Target, dTTP/UTP pyrophosphatase from Saprospira: MSASIPLFFPEIEILLASKSPRRQQLLRDMGLRFQQIAQNVEEDYPPTLPLADIALFLAQKKARSVLHLLKKPEQLLLCSDTTVIDAKNSYEKPQSAEEAKAFLRALSGKTHEVRTAVCLWGQEKRYDIVGSSKVEFAELTDQQIEYYVSHFQPFDKAGGYAIQEWIGLIGIKGIQGSYFNIVGLPSQQLFAALCDYQTILDQKK

Starting nanobody binder, numbered sequentially along its chain: QVQLQESGGGLVQAGGSLRLSCAASGSIYDFNIMGWYRQAPGKQREFVAISFGEHPVYAGSVKGRFTISRDNAKNTVYLQMNSLEPEDTAVYYCNVRYSRQRYWGQGTQVTVSA

This is the structural model for those sequences.
């Protein structure tokens, strides 16, 4: 038996429009077949958009930009976006160590929300999925924040952190909702959508 | 598109003060991050200060001497620079982040003479 054969949905080909190593690894760990595709849409959004809606808006924008690549019924686009938010702010990918430290100071000792949107779009059906998780940080010292930012360089991560890294081990008191949503995919919801899509494909045979 | 205009630079003697302003053109914006960077001759652009909510961050070399502030009603960020030293001589650039896009001003010259 070959370890390279997926356990689930072998006929479904996911066209992944994400360069996130975390999302790629999650798909591999789920045993899903995928091909990475290029996507270069600008990630601006309307200034009046509620913070809770940013992730889905951007996932949809990405999906629309690559919709033309969808050629066969067994193909599904997977476009995604993750936001870290609280009542007043979006904590986007920091562009410097100083931004990352500012974000972590603001998140320190508080609970915030991580929303990951997935647009799973096929010829037969489209799924717009939003996972939501709450994350509670302990009080973080300036020394802890400095250490994390300088050694882990969390510049490709919304909020300036990754829960699976050292800061999660020492600084996160608890979560509400899916851990994997915080890492980068609402994986259970994604799997349920794939089950539904496979049923549709089976009915057309 | 956001356009930024810095002002308030100039020549000042060591120990003096200057206040830089950066105004964003167009509609009133709710900028997530506003900040100041500087570039001295022959050096790379370096961080000076950012304003994010209630959590300003300063470069170590300016902490205690410089203060960032913002007036959201005027789309303006300020940098109050006190106790200026010759090594503060640089072109100062403002920067804002808005809707996942980063915008830069054209810069204003600050020259601190001994």

All structures and outcomes here are computed predictions, and none has been measured in a lab.

How does the starting binder fare with tryptophan in place of Ile50 and arginine in place of Gln101?

Result: Computed binding goes down sharply. Ile50 lies against target Glu98 and Glu99, while tryptophan keeps only Glu99, and binder Asn32, Ile33 and Phe52 lose contacts too. Position 101 still meets target Asp44, so the bulky ring may be the problem. The starting binder remains the parent, the design that is edited until another outranks it.

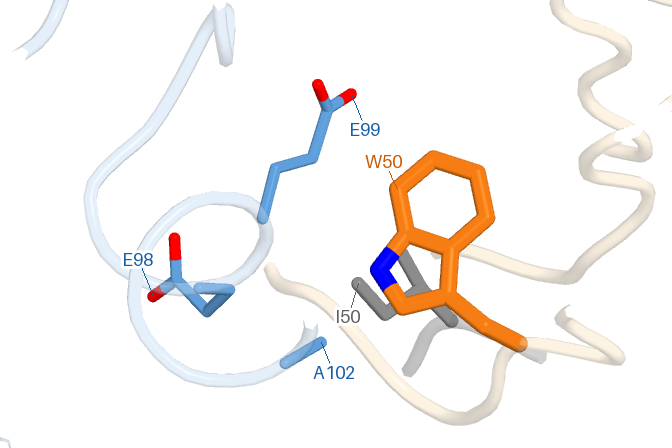
Tryptophan (orange) in place of Ile50 (gray), with target Glu98, Glu99 and Ala102 in blue. Dashes in these pictures mark polar contacts in a single prediction; the description keeps to bonds found in a majority of the models.

What happens with glycine in place of Arg100 and leucine in place of Arg102, both in the binder's CDR3 loop?

Result: The design ranks far lower than the parent. Arg100 gives up salt bridges to target Glu43, Asp81 and Glu92, leaving a backbone hydrogen bond to Glu92. Leucine still touches target Gln95 but cannot pair with Glu99. This acidic surface probably needs the positive charges.

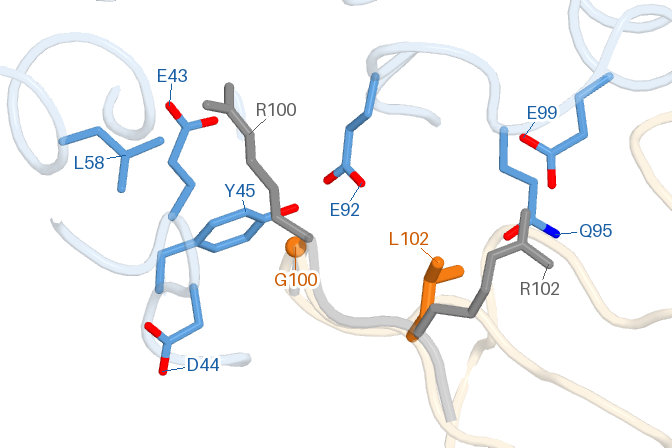
Glycine in place of Arg100 and leucine in place of Arg102, with target Glu43, Glu92, Gln95 and Glu99.

What is the effect of arginine in place of Asn32 in CDR1 and lysine in place of Phe52 in CDR2?

Result: By the model, this design is much less likely to bind. In the parent, Asn32 hydrogen-bonds to the target's Ser90 backbone, and Phe52 nestles among target Asn89, Tyr91, Ala102, Phe103 and Ala106. A charge plausibly suits that largely nonpolar patch poorly, but the edited binder cannot be placed reliably, so its contacts are unknown.

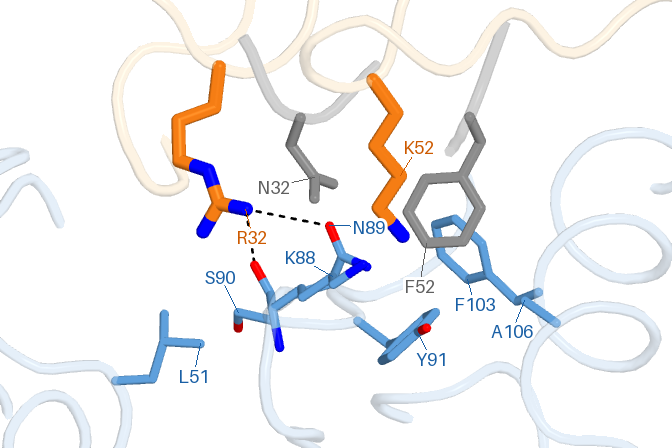
Lysine in place of Phe52 and arginine in place of Asn32, with target Ser90, Tyr91 and Phe103.

How does alanine in place of both Gly53 in CDR2 and Ser99 in CDR3 affect the binder?

Result: Computed binding goes up, and this design becomes the parent. Ala53 grazes target Asn89 and Ala106, where glycine has no consistent contact. Ala99 stays against target Tyr45 but gives up serine's hydrogen bond to its backbone. These small shifts do not clearly explain the gain.

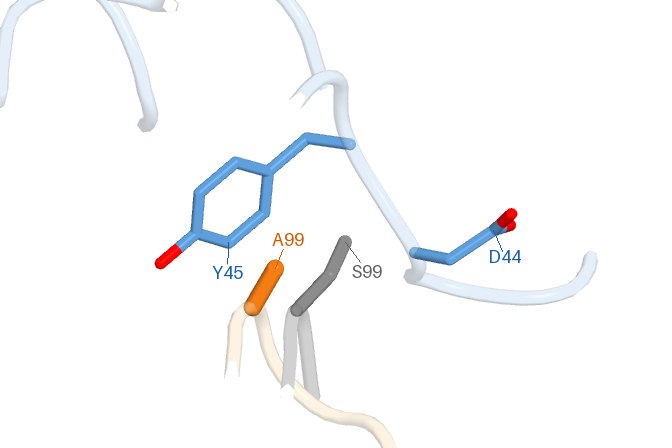
Alanine in place of Ser99, with target Asp44 and Tyr45.

What follows from tyrosine in place of both Arg100 and Gln101?

Result: The pair is predicted to be deleterious. Tyr100 hydrogen-bonds to target Glu43 and touches Glu92, while position 101 switches its hydrogen bond from target Glu42 to Asp44. These neutral contacts apparently fail to make up for arginine's salt bridges.

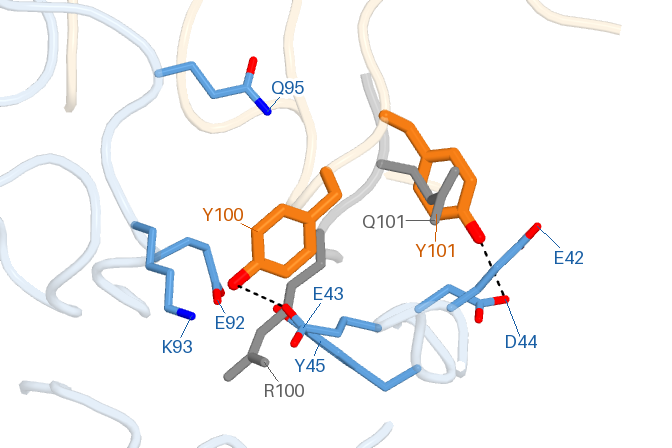
Tyrosine in place of Arg100 and Gln101, with target Glu42, Glu43, Asp44 and Glu92.

Where does a design rank with threonine in place of Ile28, asparagine in place of Phe31 and valine in place of His55?

Result: It ranks higher, and all three edits carry forward. In CDR1, where neither old residue holds a steady contact, Thr28 brushes target Pro47 and Asn31 takes over from binder Asn32 in bonding to the target's Ser90 backbone. In CDR2, Val55 rests on target Arg105 and Ala106, as histidine does. No single edit can be credited.

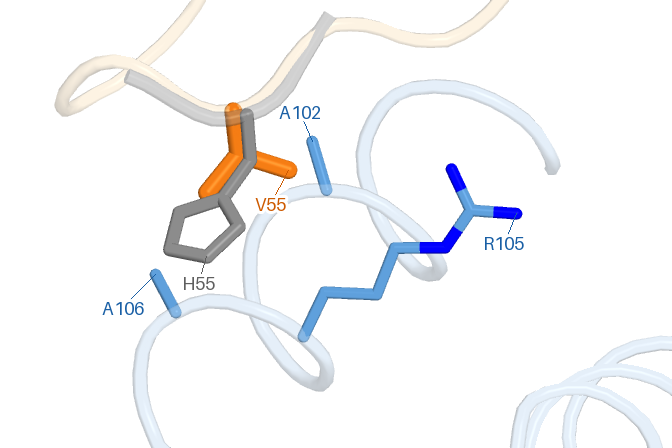
Valine in place of His55, with target Ala102, Arg105 and Ala106.

What comes of tyrosine in place of Phe52, alanine in place of Val55 and lysine in place of Arg100?

Result: Computed binding falls steeply. Lysine keeps the salt bridge to target Glu43 but not those to Asp81 and Glu92, suggesting that arginine's broad, forked tip matters beyond its charge. Tyr52 leaves target Ala102 and Ala106 and bonds to the Ser90 backbone, while binder Asn31 loses its bond there. Ala55 keeps valine's partners.

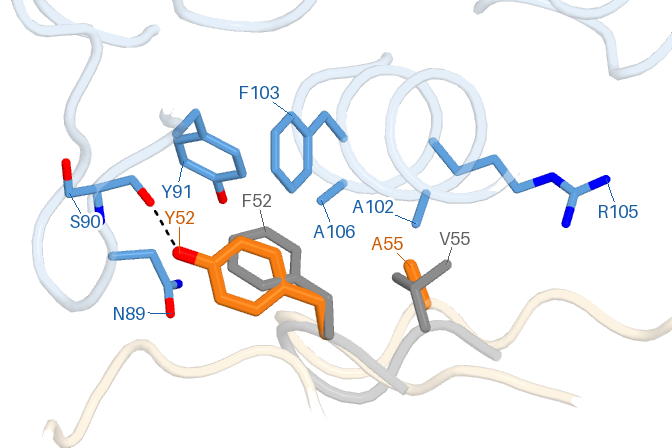
Tyrosine in place of Phe52 and alanine in place of Val55, with target Ser90, Tyr91, Phe103 and Arg105.

How does the binder respond to valine in place of Phe52, asparagine in place of Ala99 and glutamate in place of Arg100?

Result: The model makes it far less likely to bind. Glutamate replaces the salt bridges with a negative charge near target Glu43, which probably repels it. The smaller Val52 no longer reaches target Asn89 or Ala106. A new hydrogen bond from Asn99 to the target's Glu43 backbone does not rescue the design.

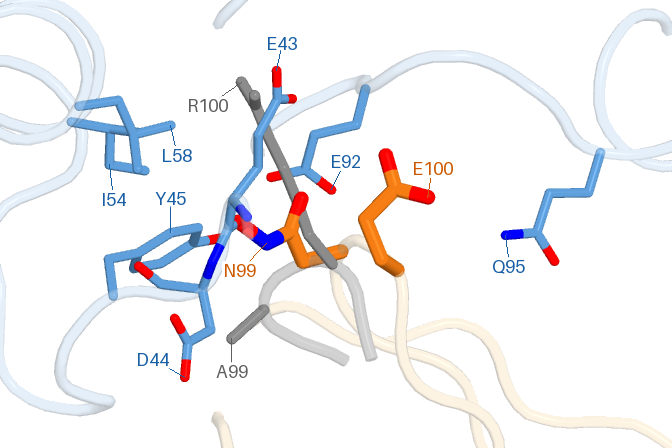
Glutamate in place of Arg100 and asparagine in place of Ala99, with target Glu43, Tyr45 and Glu92.

What about lysine in place of both Phe52 and Arg100, with phenylalanine in place of Ala99?

Result: Together they are predicted to be strongly deleterious. No dependable binding arrangement emerges, so the cause is uncertain. The edits may disturb both the Phe52 packing against target Tyr91 and Phe103 and the Arg100 salt bridges, while crowding target Tyr45.

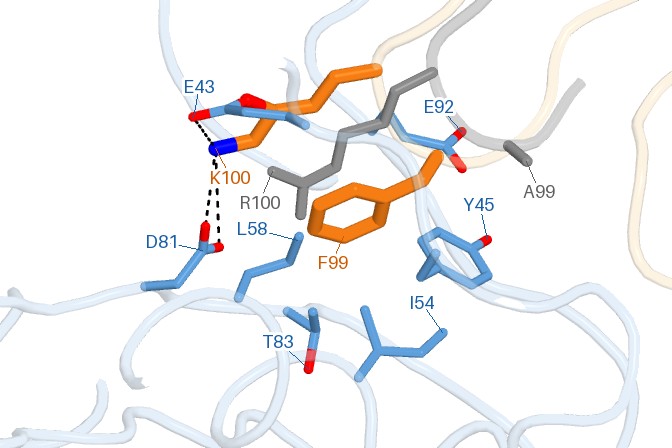
Lysine in place of Arg100 and phenylalanine in place of Ala99, with target Glu43, Tyr45, Asp81 and Glu92.

What is predicted for tryptophan in place of Phe52, aspartate in place of Arg97 and histidine in place of Arg100?

Result: This design ranks far below the parent. Its position on the target is too uncertain to read contacts from. In the parent's CDR3, Arg97 pairs with target Glu99, lies against Gln95 and bonds to the Lys93 backbone, so reversing its charge is one plausible cause.

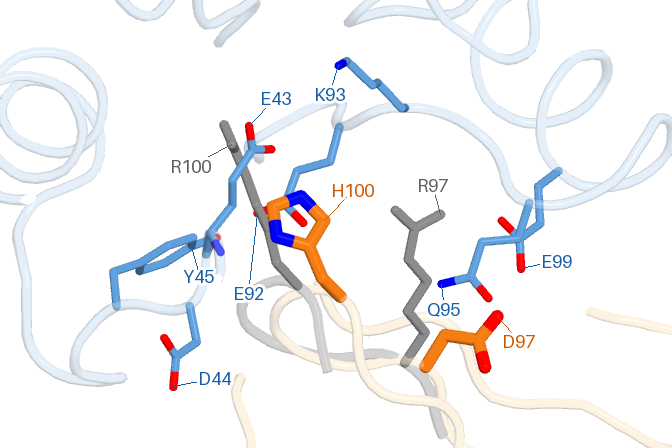
Histidine in place of Arg100 and aspartate in place of Arg97, with target Glu43, Glu92, Lys93 and Glu99.

How do isoleucine in place of Val55, histidine in place of Arg97 and threonine in place of Arg102 compare with the parent?

Result: Computed binding goes down a long way. Both arginine salt bridges to target Glu99 vanish, although His97 hydrogen-bonds to that residue and Thr102 to target Gln95. Ile55 keeps valine's contacts, which points to the lost charges as the likelier cause.

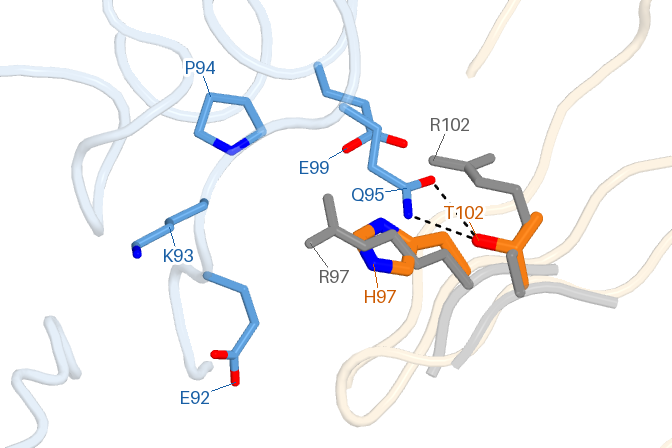
Histidine in place of Arg97 and threonine in place of Arg102, with target Lys93, Gln95 and Glu99.

What do serine in place of Asp30 in CDR1 and asparagine in place of Ile50 in CDR2 do?

Result: They make binding less likely, by the model. Asn50 only skims target Glu98, Glu99 and Ala102, perhaps because a polar group fits the glutamates' carbon stems less well than isoleucine. Position 30 loses a faint contact with target Lys88, and binder Asn31 loses its bond to target Ser90.

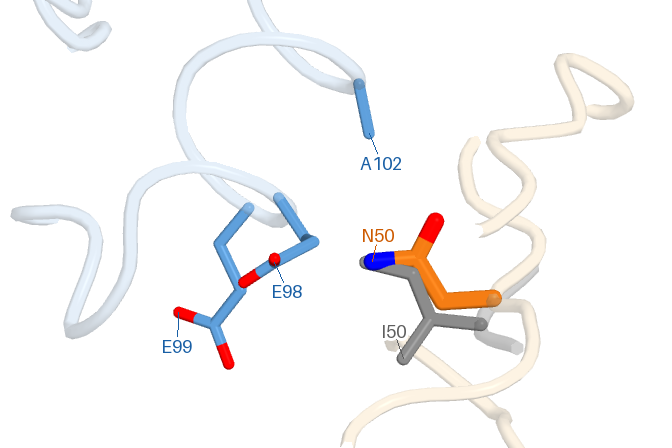
Asparagine in place of Ile50, with target Glu98, Glu99 and Ala102.

Which way does the ranking move with isoleucine in place of Thr28 and leucine in place of Arg97?

Result: The design ranks lower. Leucine merely grazes target Glu99, without arginine's salt bridge or its bond to the Lys93 backbone, and Ile28 loses threonine's light touch on target Pro47. Binder Tyr29 gains contacts with target Pro47 and Thr48, apparently too little to compensate.

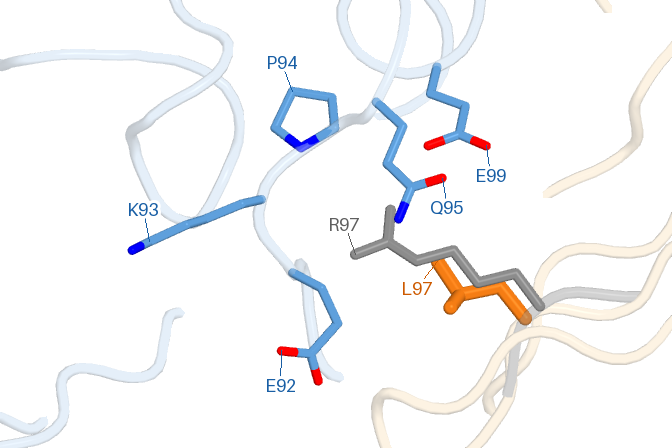
Leucine in place of Arg97, with target Lys93, Gln95 and Glu99.

What is the outcome of glutamine in place of Phe52 and leucine in place of Val55?

Result: The edits are predicted to be highly deleterious. Glutamine still meets target Tyr91 and Phe103 but loses Asn89, Ala102 and Ala106, and the bond from binder Asn31 to target Ser90 disappears. Leu55 keeps valine's partners, so the missing aromatic ring is the more probable cause.

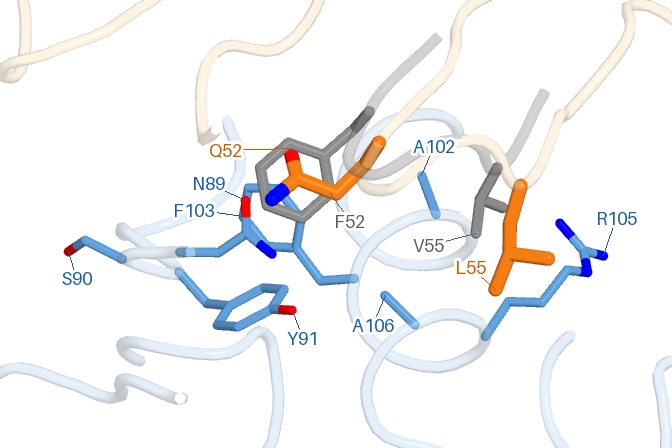
Glutamine in place of Phe52 and leucine in place of Val55, with target Tyr91, Phe103, Arg105 and Ala106.

How does a design fare with isoleucine in place of Asn31 and valine in place of Ile50?

Result: Its computed binding goes down. The Ile31 side chain cannot hydrogen-bond to target Ser90, although binder Asn32 resumes that role. The shorter Val50 touches target Glu98 but no longer Glu99. Either edit could account for the drop.

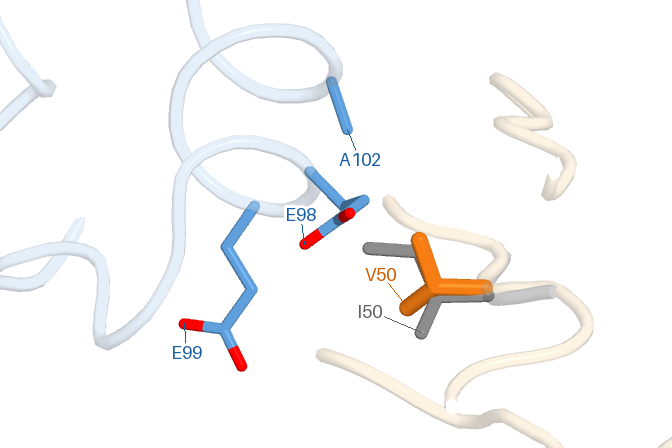
Valine in place of Ile50, with target Glu98, Glu99 and Ala102.

What happens with threonine in place of Ile50 and isoleucine in place of both Ala99 and Arg100?

Result: Binding becomes much less likely, by the model. Ile100 lies against target Glu42 and forms no salt bridges, probably a major cost, while Thr50 scarcely reaches target Glu98. Ile99 adds a contact with target Asp44, but binder Gln101 loses its own, and binder Tyr98 leaves target Pro47.

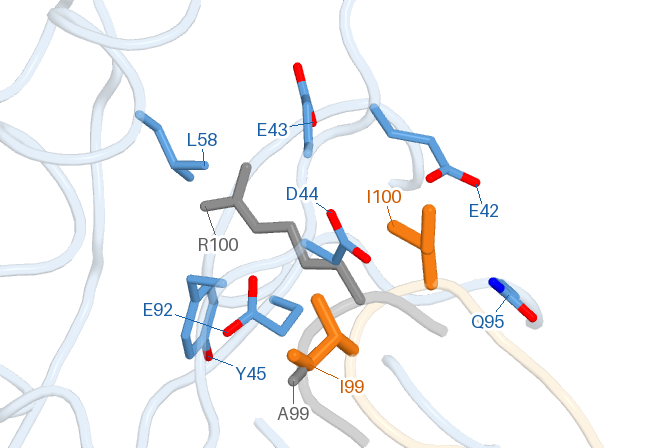
Isoleucine in place of Arg100 and Ala99, with target Glu42, Glu43, Asp44 and Tyr45.

What is the effect of alanine in place of Asn32 in CDR1 and leucine in place of Tyr98 in CDR3?

Result: The pair is predicted to be beneficial, and this design becomes the parent. Position 32 has no stable target contact before or after. Leu98 sits on target Pro47 as tyrosine does, and binder Ala99 now joins it, while Phe52 loses target Ala102 and Ala106. A snugger fit around Pro47 may help, but the contacts leave the reason unsettled.

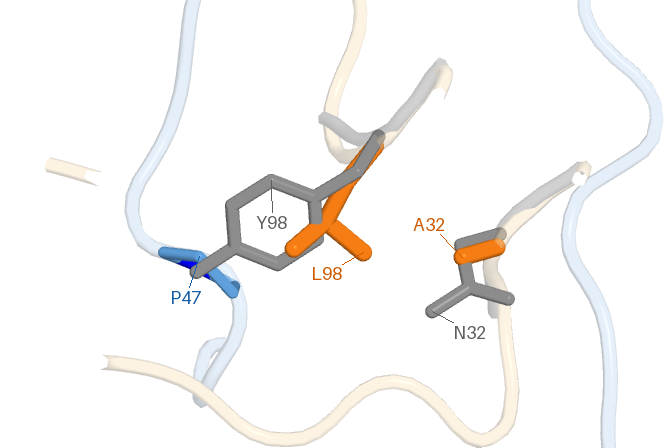
Leucine in place of Tyr98 and alanine in place of Asn32, with target Pro47.

Where does the binder rank with tyrosine in place of Phe52 and leucine in place of Arg100?

Result: It ranks far lower than the parent. Leu100 touches only target Glu43, with no salt bridges, and binder Leu98 and Ala99 both come off target Pro47, suggesting a loosened CDR3. Tyr52 bonds to the target's Ser90 backbone but loses Asn89.

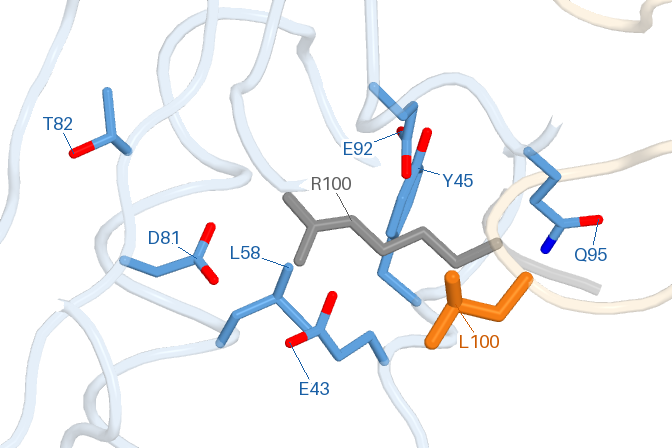
Leucine in place of Arg100, with target Glu43, Tyr45, Leu58, Asp81 and Glu92.

The best design overall carries Thr28, Asn31, Ala32, Ala53, Val55, Leu98 and Ala99. It ranks far higher than the starting binder, and its interface is predicted with confidence.

Its sequence: QVQLQESGGGLVQAGGSLRLSCAASGSTYDNAIMGWYRQAPGKQREFVAISFAEVPVYAGSVKGRFTISRDNAKNTVYLQMNSLEPEDTAVYYCNVRLARQRYWGQGTQVTVSA

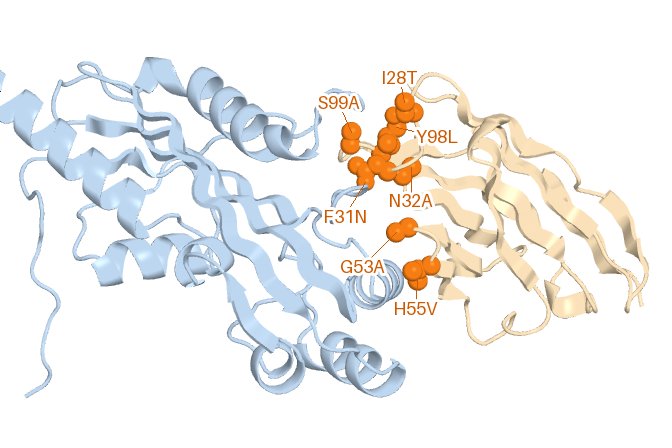
The whole final complex, with the target pale blue, the binder pale orange and side chains that differ from the start as orange spheres.

Against this target, the predictions favor a CDR3 that meets acidic residues with arginines. Binder Arg100 pairs with target Glu43, Asp81 and Glu92, while binder Arg97 and Arg102 share target Glu99. Between these arginines, the best design uses nonpolar Leu98 and small Ala99 to cover target Pro47 and Tyr45.

In CDR2, the predictions favor well-fitted hydrophobic side chains: phenylalanine at 52 against target Tyr91 and Phe103, and isoleucine at 50 against target Glu98 and Glu99. Binder Val55 extends this surface to target Arg105 and Ala106, alongside binder Ile33, Phe47 and Val57, which are never varied. In CDR1, asparagine at 31 supplies a hydrogen bond to the target's Ser90 backbone.

The edits to avoid, by the model, are those that remove or reverse the arginines' charges, put even lysine at 100, make position 52 charged, more polar or differently sized, or make position 50 bulkier, shorter or polar. Every design combines edits, so these preferences are inferred from recurring patterns, with no position tested alone.